# Editing a minibinder against a polymer-forming cytoskeletal protein

The target is a polymer-forming cytoskeletal protein from Pseudomonadota.

Target sequence: MLGNRSKTNPVATPAETTSLIAGGTQIRGDVTFNGRLHVDGSVEGALLGEGDNAVLTLSNSARIKGEITAPHVVINGEVNGDVTATQRLELAAGARVEGNVYYKVMEMSAGAQINGKIVHRAEPPRQLAAPGGAGEGADEFALSGAAST

Starting binder: PRKRRLDRIIFDTDDDGYDYIELIFEDGSEEIFYLAPADDEDYINIKDRGGRVYTVPFSNFFSFFTERFEFPENSGSRKQLFDDYWESRRRRR

The two are predicted to dock like this:
């Protein structure tokens, strides 16, 4: 088992079929997909990945002007617009986002830059001080050396 | 002392609903820290892999990690990730 509490697969397992917007291609309009979409070119419009397994991958040459919504988003290029990754967002070293980013799971590499709000999706985290059965967890974090660094 | 250099950071929630941070270093090693609110809402509890719990003020949340591990240049967006994570929790929506 790689890693402890996370799925250590670096990217969701790709679907068997991949669509490609190649370098030099420009799309003006919205793109909807439900498998893997890889972008080297430019899109001016919304990118919408449908289905639990949709994966959007933006290479370092990708230029997006518009909003992105998909369950799995991997960014190594430029986005001017908001990004909503409903399950997992990966920001590689070349990622440049001008807009707000909404994520459930975030993986951020050195060099990634976001100019906008970075918003964790809305479920409140479970408190470790609240017990999985009554009193156990309440004192676990309260007993740390609060003055320790 | 040689701090391990951070390659990437993952914010995630385990199957039981506990938030954690996974740090992946350039040498391939990993560290995991669990996160929970402290009794004082201006503090956060951080639990390491060995089970040791640190209670730190919000203002020291990011520095807790940069004091222990080397963060590469241009880590401003990573600091923002920590700050905004805390804000999201305080609002609890």
């Amino acid at each position: 088992m790689l890693g402890n509490r996370s799925k250590t697969n670096p990217v969701a397992t790709p679907a068997e079929t991949t669509s490609l917007i190649a370098g030099g291609t420009q799309i003006r309009g919205d793109v909807t997909f439900n498998g893997r979409l890889h972008v080297d070119g430019s899109v001016e419009g919304a990118l919408l990945g449908e289905g639990d397994n949709a994966v959007l991958t933006l290479s370092n040459s990708a230029r997006i002007k518009g909003e992105i919504t998909a369950p799995h988003v991997v960014i190594n290029g430029e986005v001017n617009g908001d990004v909503t990754a409903t399950q997992r967002l990966e920001l590689a070293a070349g990622a440049r986002v001008e807009g707000n980013v909404y994520y459930k799971v975030m993986e951020m590499s050195a060099g990634a830059q976001i100019n906008g709000k970075i918003v964790h999706r809305a479920e409140p985290p479970r408190q470790l001080a609240a017990p999985g059965g009554a009193g156990e967890g309440a004192d676990e974090f309260a007993l740390s050396g609060a003055a320790s660094t | 002392p040689r701090k391990r250099r951070l390659d990437r950071i993952i914010f995630d929630t385990d199957d039981d609903g506990y938030d954690y941070i996974e740090l992946i270093f350039e040498d391939g090693s990993e560290e995991i820290f669990y996160l929970a609110p402290a009794d004082d809402e201006d503090y956060i509890n951080i639990k390491d892999r060995g089970g040791r719990v640190y209670t730190v003020p919000f203002s020291n949340f990011f520095s807790f990690f940069t004091e222990r591990f080397e963060f590469p240049e241009n880590s401003g967006s990573r600091k923002q990730l920590f700050d905004d994570y805390w804000e999201s929790r305080r609002r609890r929506r």

All structures and binding outcomes here are computed predictions, and none has been measured.

## Phe11Gln

Binder Phe11, in the first strand, shares a backbone hydrogen bond with target Met106. What happens if it becomes glutamine?

Predicted affinity decreases, so the starting design remains the incumbent, the best so far. The hydrogen bond survives while the binder repositions, suggesting that the nonpolar ring contributes something of its own.

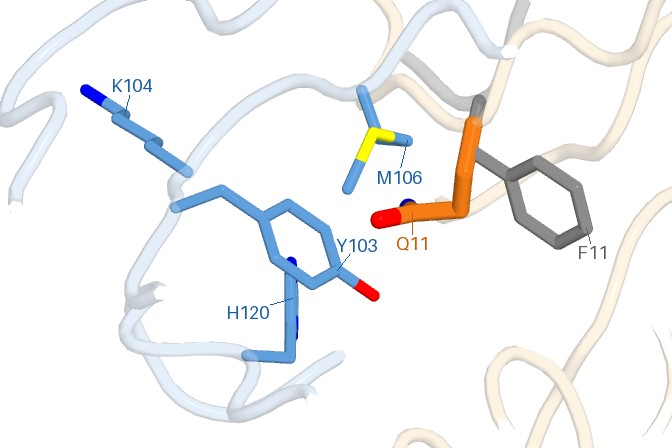
Phe11Gln near target Tyr103, Met106 and His120, with the old side chain gray, the new one orange and target residues blue. Throughout, dashed lines are the polar contacts of just the one model drawn; a bond that most other predictions lack is treated as absent in the text.

## Leu81Gln

Leu81, in the binder's second helix, nestles against target Tyr103, Met106, Met108 and Ile118. How does glutamine fare there?

Predicted affinity decreases sharply, and the candidate has no reliable placement on the target. An amide among these greasy side chains would probably give up water without finding hydrogen-bond partners.

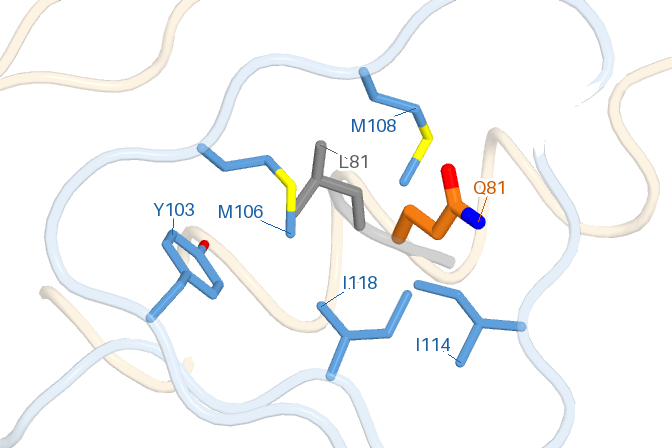
Leu81Gln, overlaid on the earlier complex, with target Tyr103, Met106, Met108 and Ile118.

## Asp12Leu

Asp12, in the binder's first strand, rests against target Val105. What does leucine do in its place?

It brings a large decrease in predicted affinity. No dependable complex emerges, although leucine would seem a natural neighbor for valine. The contacts leave this unexplained.

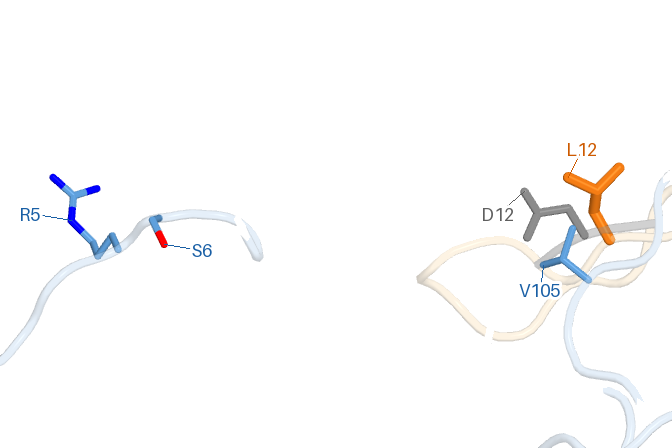
Asp12Leu with target Arg5, Ser6 and Val105.

## Arg8Tyr

Binder Arg8, on the same strand, touches target Glu107 and Ser109 and forms a salt bridge with the glutamate. What follows from a switch to tyrosine?

Predicted affinity decreases steeply, and the binding arrangement becomes uncertain. Neutral tyrosine cannot replace the charge pair, which likely helps align the strand.

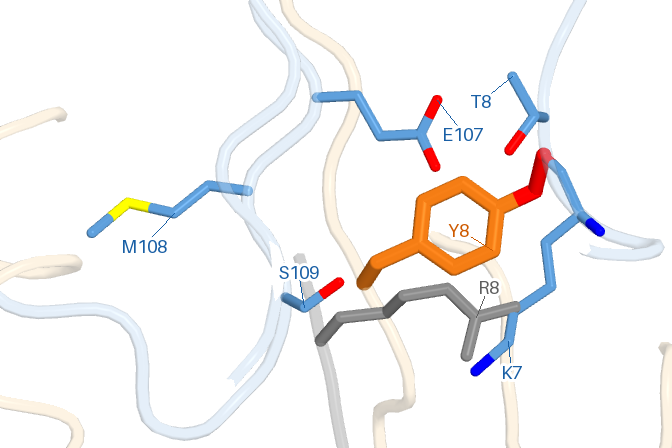
Arg8Tyr with target Glu107, Met108 and Ser109.

## Lys47Arg + Asp84Val

Lys47, in the binder's fourth strand, has no lasting target contact. Asp84, in its second helix, touches target Ile118 and hydrogen-bonds to that residue's backbone. What if both change?

Together they decrease predicted affinity. Arg47 grazes target Leu128 and Ala129, while Val84 still touches Ile118 but cannot make the hydrogen bond. The binder also moves, parting its Leu81 from target Tyr103. The lost bond is a plausible cause, though neither edit is tested alone.

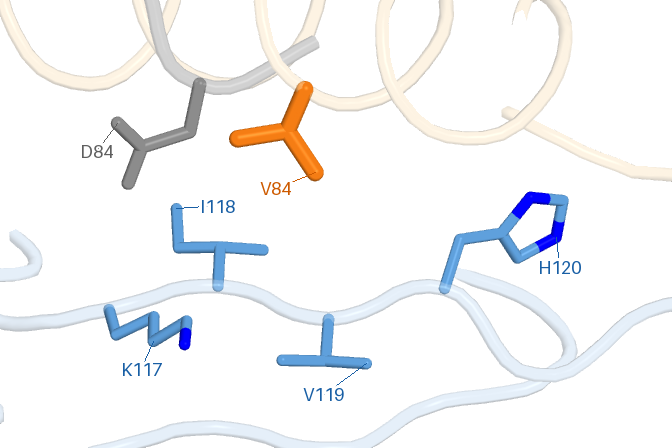
Asp84Val with target Lys117, Ile118 and Val119.

## Pro37Leu + Glu67Leu

Neither Pro37 in the binder's third strand nor Glu67 in its first helix regularly meets the target. How do two leucines compare?

Predicted affinity decreases. Leu37 brushes target Gln127, and Leu67 stays clear. In the altered complex, binder Tyr18 also reaches Gln127 and binder Arg89 hydrogen-bonds to target His120. These gains do not explain the decline, but they show that added contacts need not help.

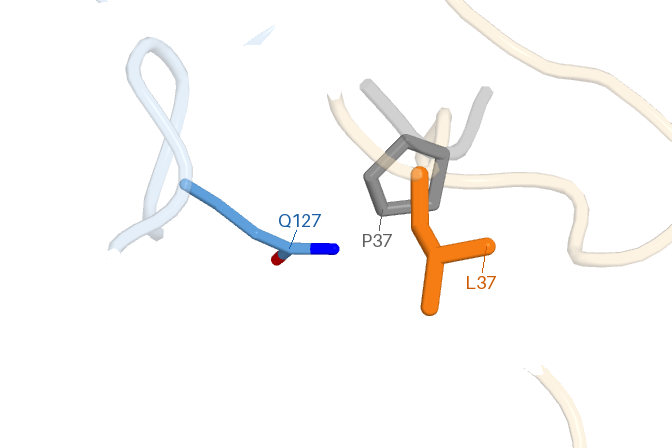
Pro37Leu with target Gln127.

## Asp19Val + Arg93Trp

Asp19 in the binder's second strand and Arg93 at its tip both lack consistent target contacts. What comes of making them hydrophobic?

The pair decreases predicted affinity. Neither new residue engages the target, but the binder settles differently, and its Ser77 and Asp84 lose their hydrogen bonds to the backbones of target Ile114 and Ile118. The cost may therefore be indirect.

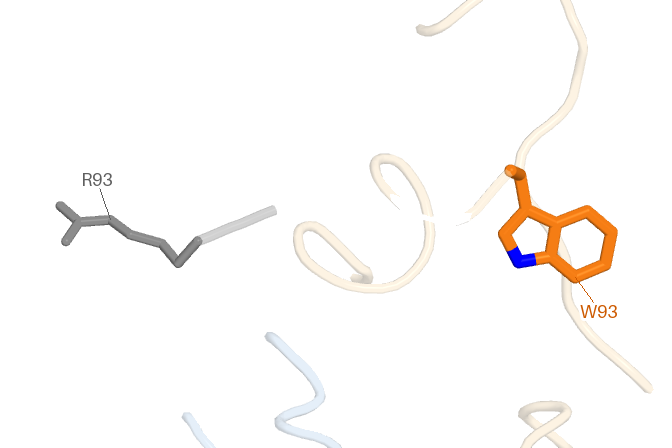
Arg93Trp, with the old binder overlaid on the new pose and no target residue near enough to draw.

## Tyr18Asp

Tyr18, in the binder's second strand, only skims target Arg126, Ala130 and Gly132. What is the effect of aspartate?

Predicted affinity is essentially unchanged, and the incumbent stays. The binder moves and Asp18 makes no regular contact, so those glancing touches probably add little.

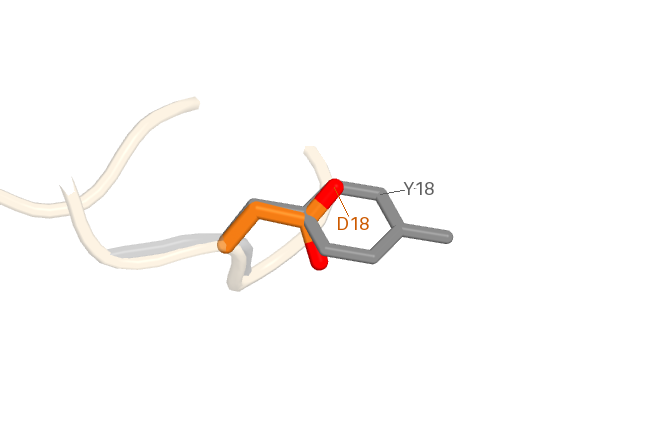
Tyr18Asp, with the old binder overlaid on the new pose and no target residue in range.

## Thr55Tyr

Thr55, in the binder's fifth strand, leans on Ala146 near the target's C-terminus. What does a tyrosine change?

Predicted affinity holds about level, so the edit is not kept. The complex rearranges and the contact disappears, suggesting that this end of the target is a dispensable foothold.

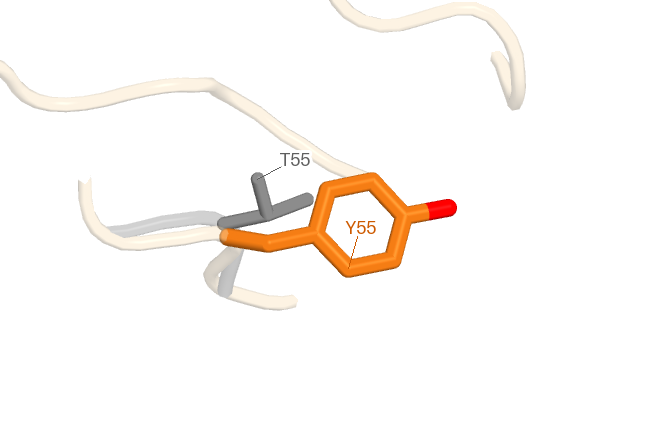
Thr55Tyr, with the old binder overlaid on the new pose and no target residue close by.

## Phe11Tyr

Binder Phe11 pairs through its backbone with target Met106. What if its ring gains a hydroxyl group?

Predicted affinity decreases. The backbone bond persists and the binder adjusts its position, as with glutamine. Both replacements add polarity, so this site may prefer a wholly nonpolar side chain.

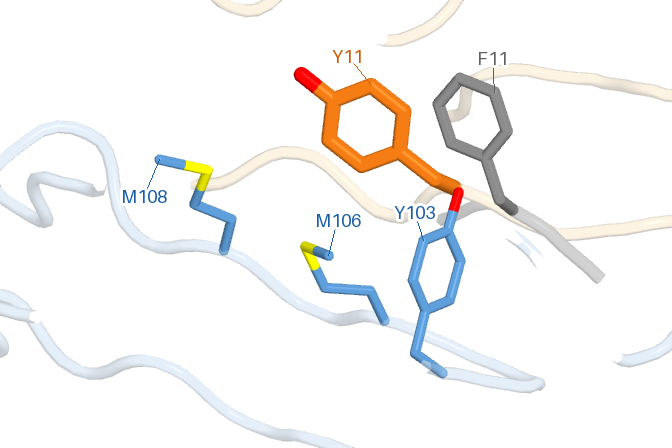
Phe11Tyr with target Tyr103, Met106 and Met108.

## Ile9Pro

Ile9, in the binder's first strand, makes a backbone hydrogen bond with target Met108. How does proline behave here?

The decrease in predicted affinity is large, with no trustworthy docking. Proline lacks a backbone NH and distorts strands, so it probably disrupts the pairing between the two proteins.

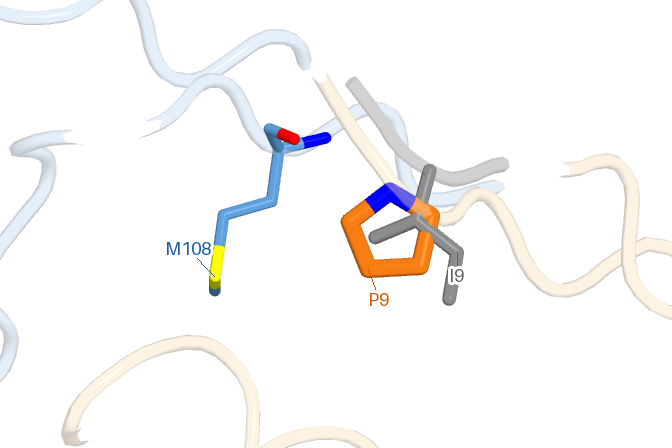
Ile9Pro, overlaid on the earlier complex, with target Met108.

## Ile10Asp

The next binder residue, Ile10, lies against target Glu107. What happens with aspartate?

Predicted affinity decreases greatly, and the model cannot place the binder with confidence. Aspartate would put one negative charge beside another, and it also favors strands much less than isoleucine does.

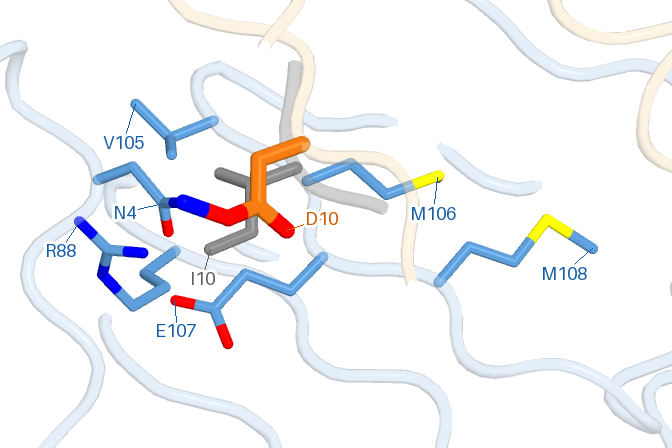
Ile10Asp with target Arg88, Val105 and Glu107.

## Ser75Asn

Ser75, in the loop before the binder's second helix, has no persistent contact with the target. What does asparagine do?

Predicted affinity increases, and this candidate becomes the incumbent. The binder repositions, but Asn75 makes no regular contact either, so the contacts offer no explanation. A change in the loop's preferred shape is one possibility.

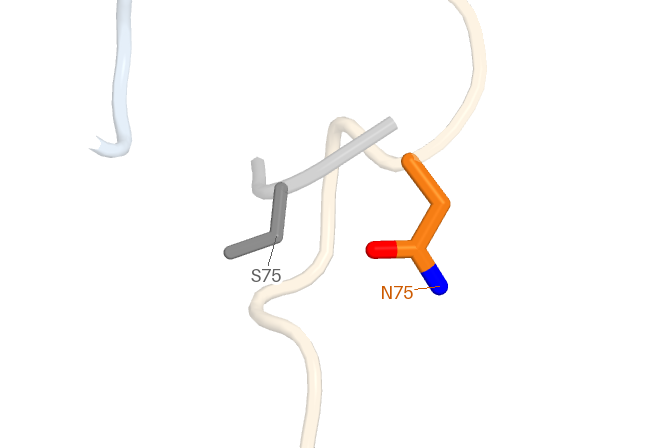
Ser75Asn, with no target residue near enough to draw.

## Phe11Ala + Leu81Lys

Binder Phe11 bonds to the backbone of target Met106, and binder Leu81 sits among target Tyr103, Met106, Met108 and Ile118. How do alanine and lysine fare together?

Predicted affinity decreases markedly, and no convincing complex forms. Burying a charge at position 81 is probably costly, in line with the glutamine result, though losing the ring at 11 may contribute too.

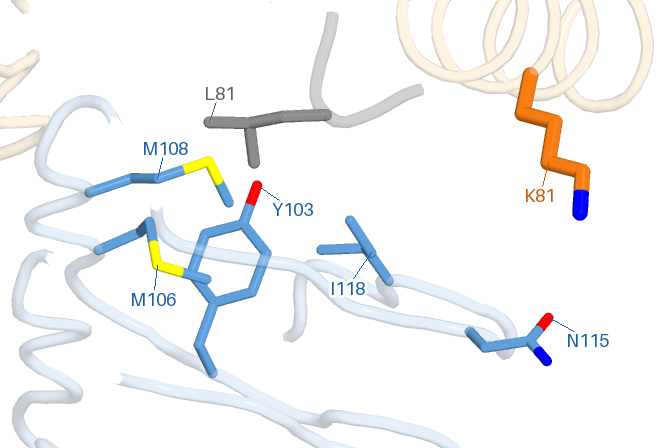
Leu81Lys, overlaid on the earlier complex, with target Tyr103, Met106, Met108 and Ile118.

## Leu35Tyr

Leu35, in the binder's third strand, makes only a faint contact with target Arg126. What follows when it becomes tyrosine?

A large decrease in predicted affinity follows. Tyr35 has no stable target contact, and the binder moves: its Leu81 leaves target Met108, and its Ser88 loses both packing and a backbone hydrogen bond with target His120. The bulkier ring may disturb how the binder holds its second helix.

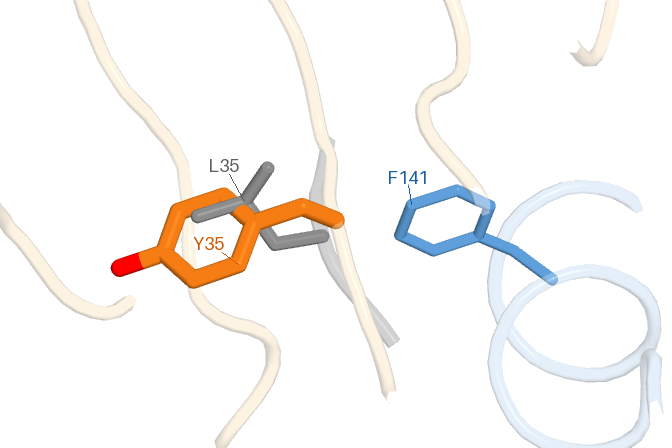
Leu35Tyr, with the old binder overlaid on the new pose, and target Phe141.

## Arg78Phe

In the incumbent, Arg78 of the binder's second helix touches target Met108. How does phenylalanine compare?

Predicted affinity increases substantially, giving a new incumbent that also carries Ser75Asn. Phe78 covers target Met108, Ser109 and Ala110, and a flat, nonpolar ring likely suits this uncharged surface better than arginine. As the binder resettles, its Ala36 and Arg89 part from target Leu128 and Pro125, contacts it can apparently spare.

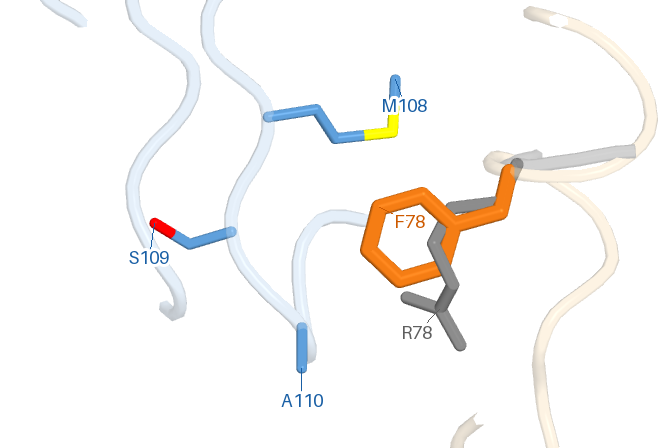
Arg78Phe, with the old binder overlaid on the new pose, and target Met108, Ser109 and Ala110.

## Ile9Leu + Ala36Ser

Binder Ile9 bonds to the backbone of target Met108, while Ala36 in the third strand now has no regular contact. What do leucine and serine change?

There is little difference in predicted affinity, and the incumbent stands. Despite some movement, Leu9 keeps the bond, and Ser36 stays off the target. Set beside the proline result, this suggests that position 9 depends on an intact backbone more than on isoleucine itself.

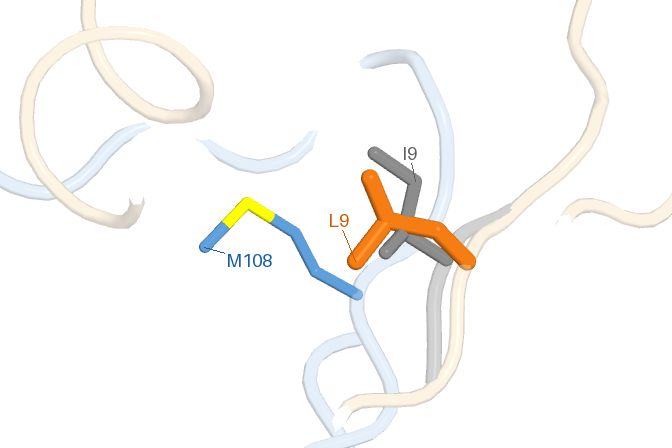
Ile9Leu, with the old binder overlaid on the new pose, and target Met108.

## Thr13Val + Tyr34His

Thr13 and Tyr34, in the binder's first and third strands, have no sustained target contacts. What happens when they become valine and histidine?

Predicted affinity increases, and both edits are kept. Neither new residue engages the target, but the binder's new position brings its loop into play: Asn74 touches target Gly111 and hydrogen-bonds to the backbone of Ala112, and Asn75 meets target Gln113. These contacts may account for the gain, which cannot be assigned to either edit alone.

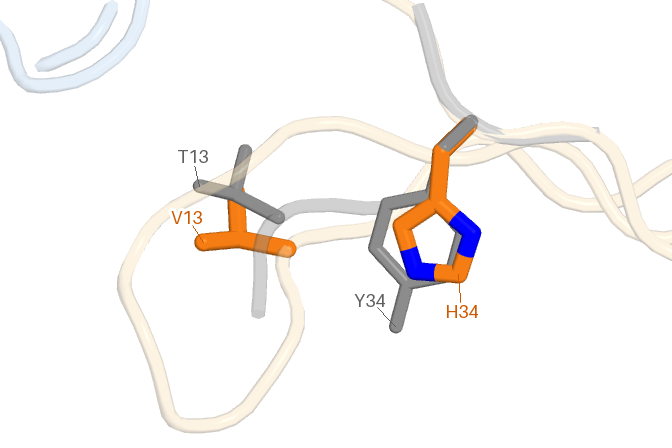
Thr13Val + Tyr34His, with the old binder overlaid on the new pose and no target residue in range.

## What does this target want from a binder?

The best design carries Thr13Val + Tyr34His + Ser75Asn + Arg78Phe. Its interface is modelled with confidence, and its predicted affinity is far above that of the start.

Final binder: PRKRRLDRIIFDVDDDGYDYIELIFEDGSEEIFHLAPADDEDYINIKDRGGRVYTVPFSNFFSFFTERFEFPENNGSFKQLFDDYWESRRRRR

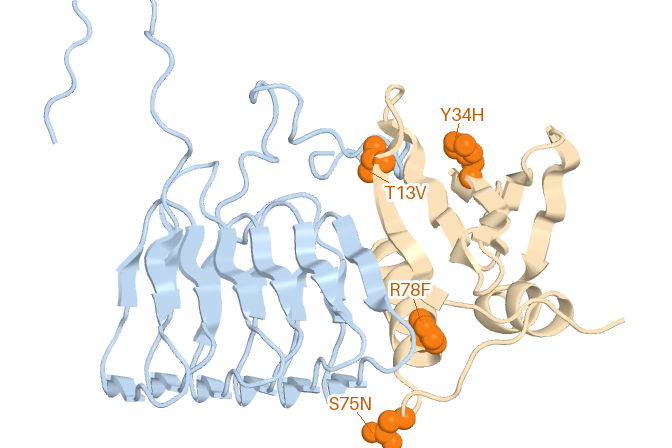
The whole final complex, with the target pale blue, the binder pale orange and the changed side chains as orange spheres.

The predictions favor a strand that pairs with the target's own, with binder Asp7, Ile9 and Phe11 making backbone hydrogen bonds to target Ala110, Met108 and Met106. Along it, they favor positive Arg8 and uncharged Ile10 beside target Glu107, phenylalanine at 11, and aspartate over leucine at 12. Position 9 appears to accept isoleucine or leucine.

They also favor a helix that covers the target's hydrophobic patch, with binder Leu81 among Tyr103, Met106, Met108 and Ile118, and binder Phe78 over Met108 to Ala110. Around these, the binder's polar Asn74, Ser77 and Asp84 bond to the target backbone at Ala112, Ile114 and Ile118, while its Tyr85 and Ser88 rest against target His120.

The predictions argue against proline in the pairing strand, a negative charge at 10, loss of the salt bridge at 8, polar replacements at 11 or 81, and tyrosine at 35. Contacts with the target's C-terminal tail seem to count for little. Edits away from the interface can move predicted affinity either way, apparently by changing how the binder sits.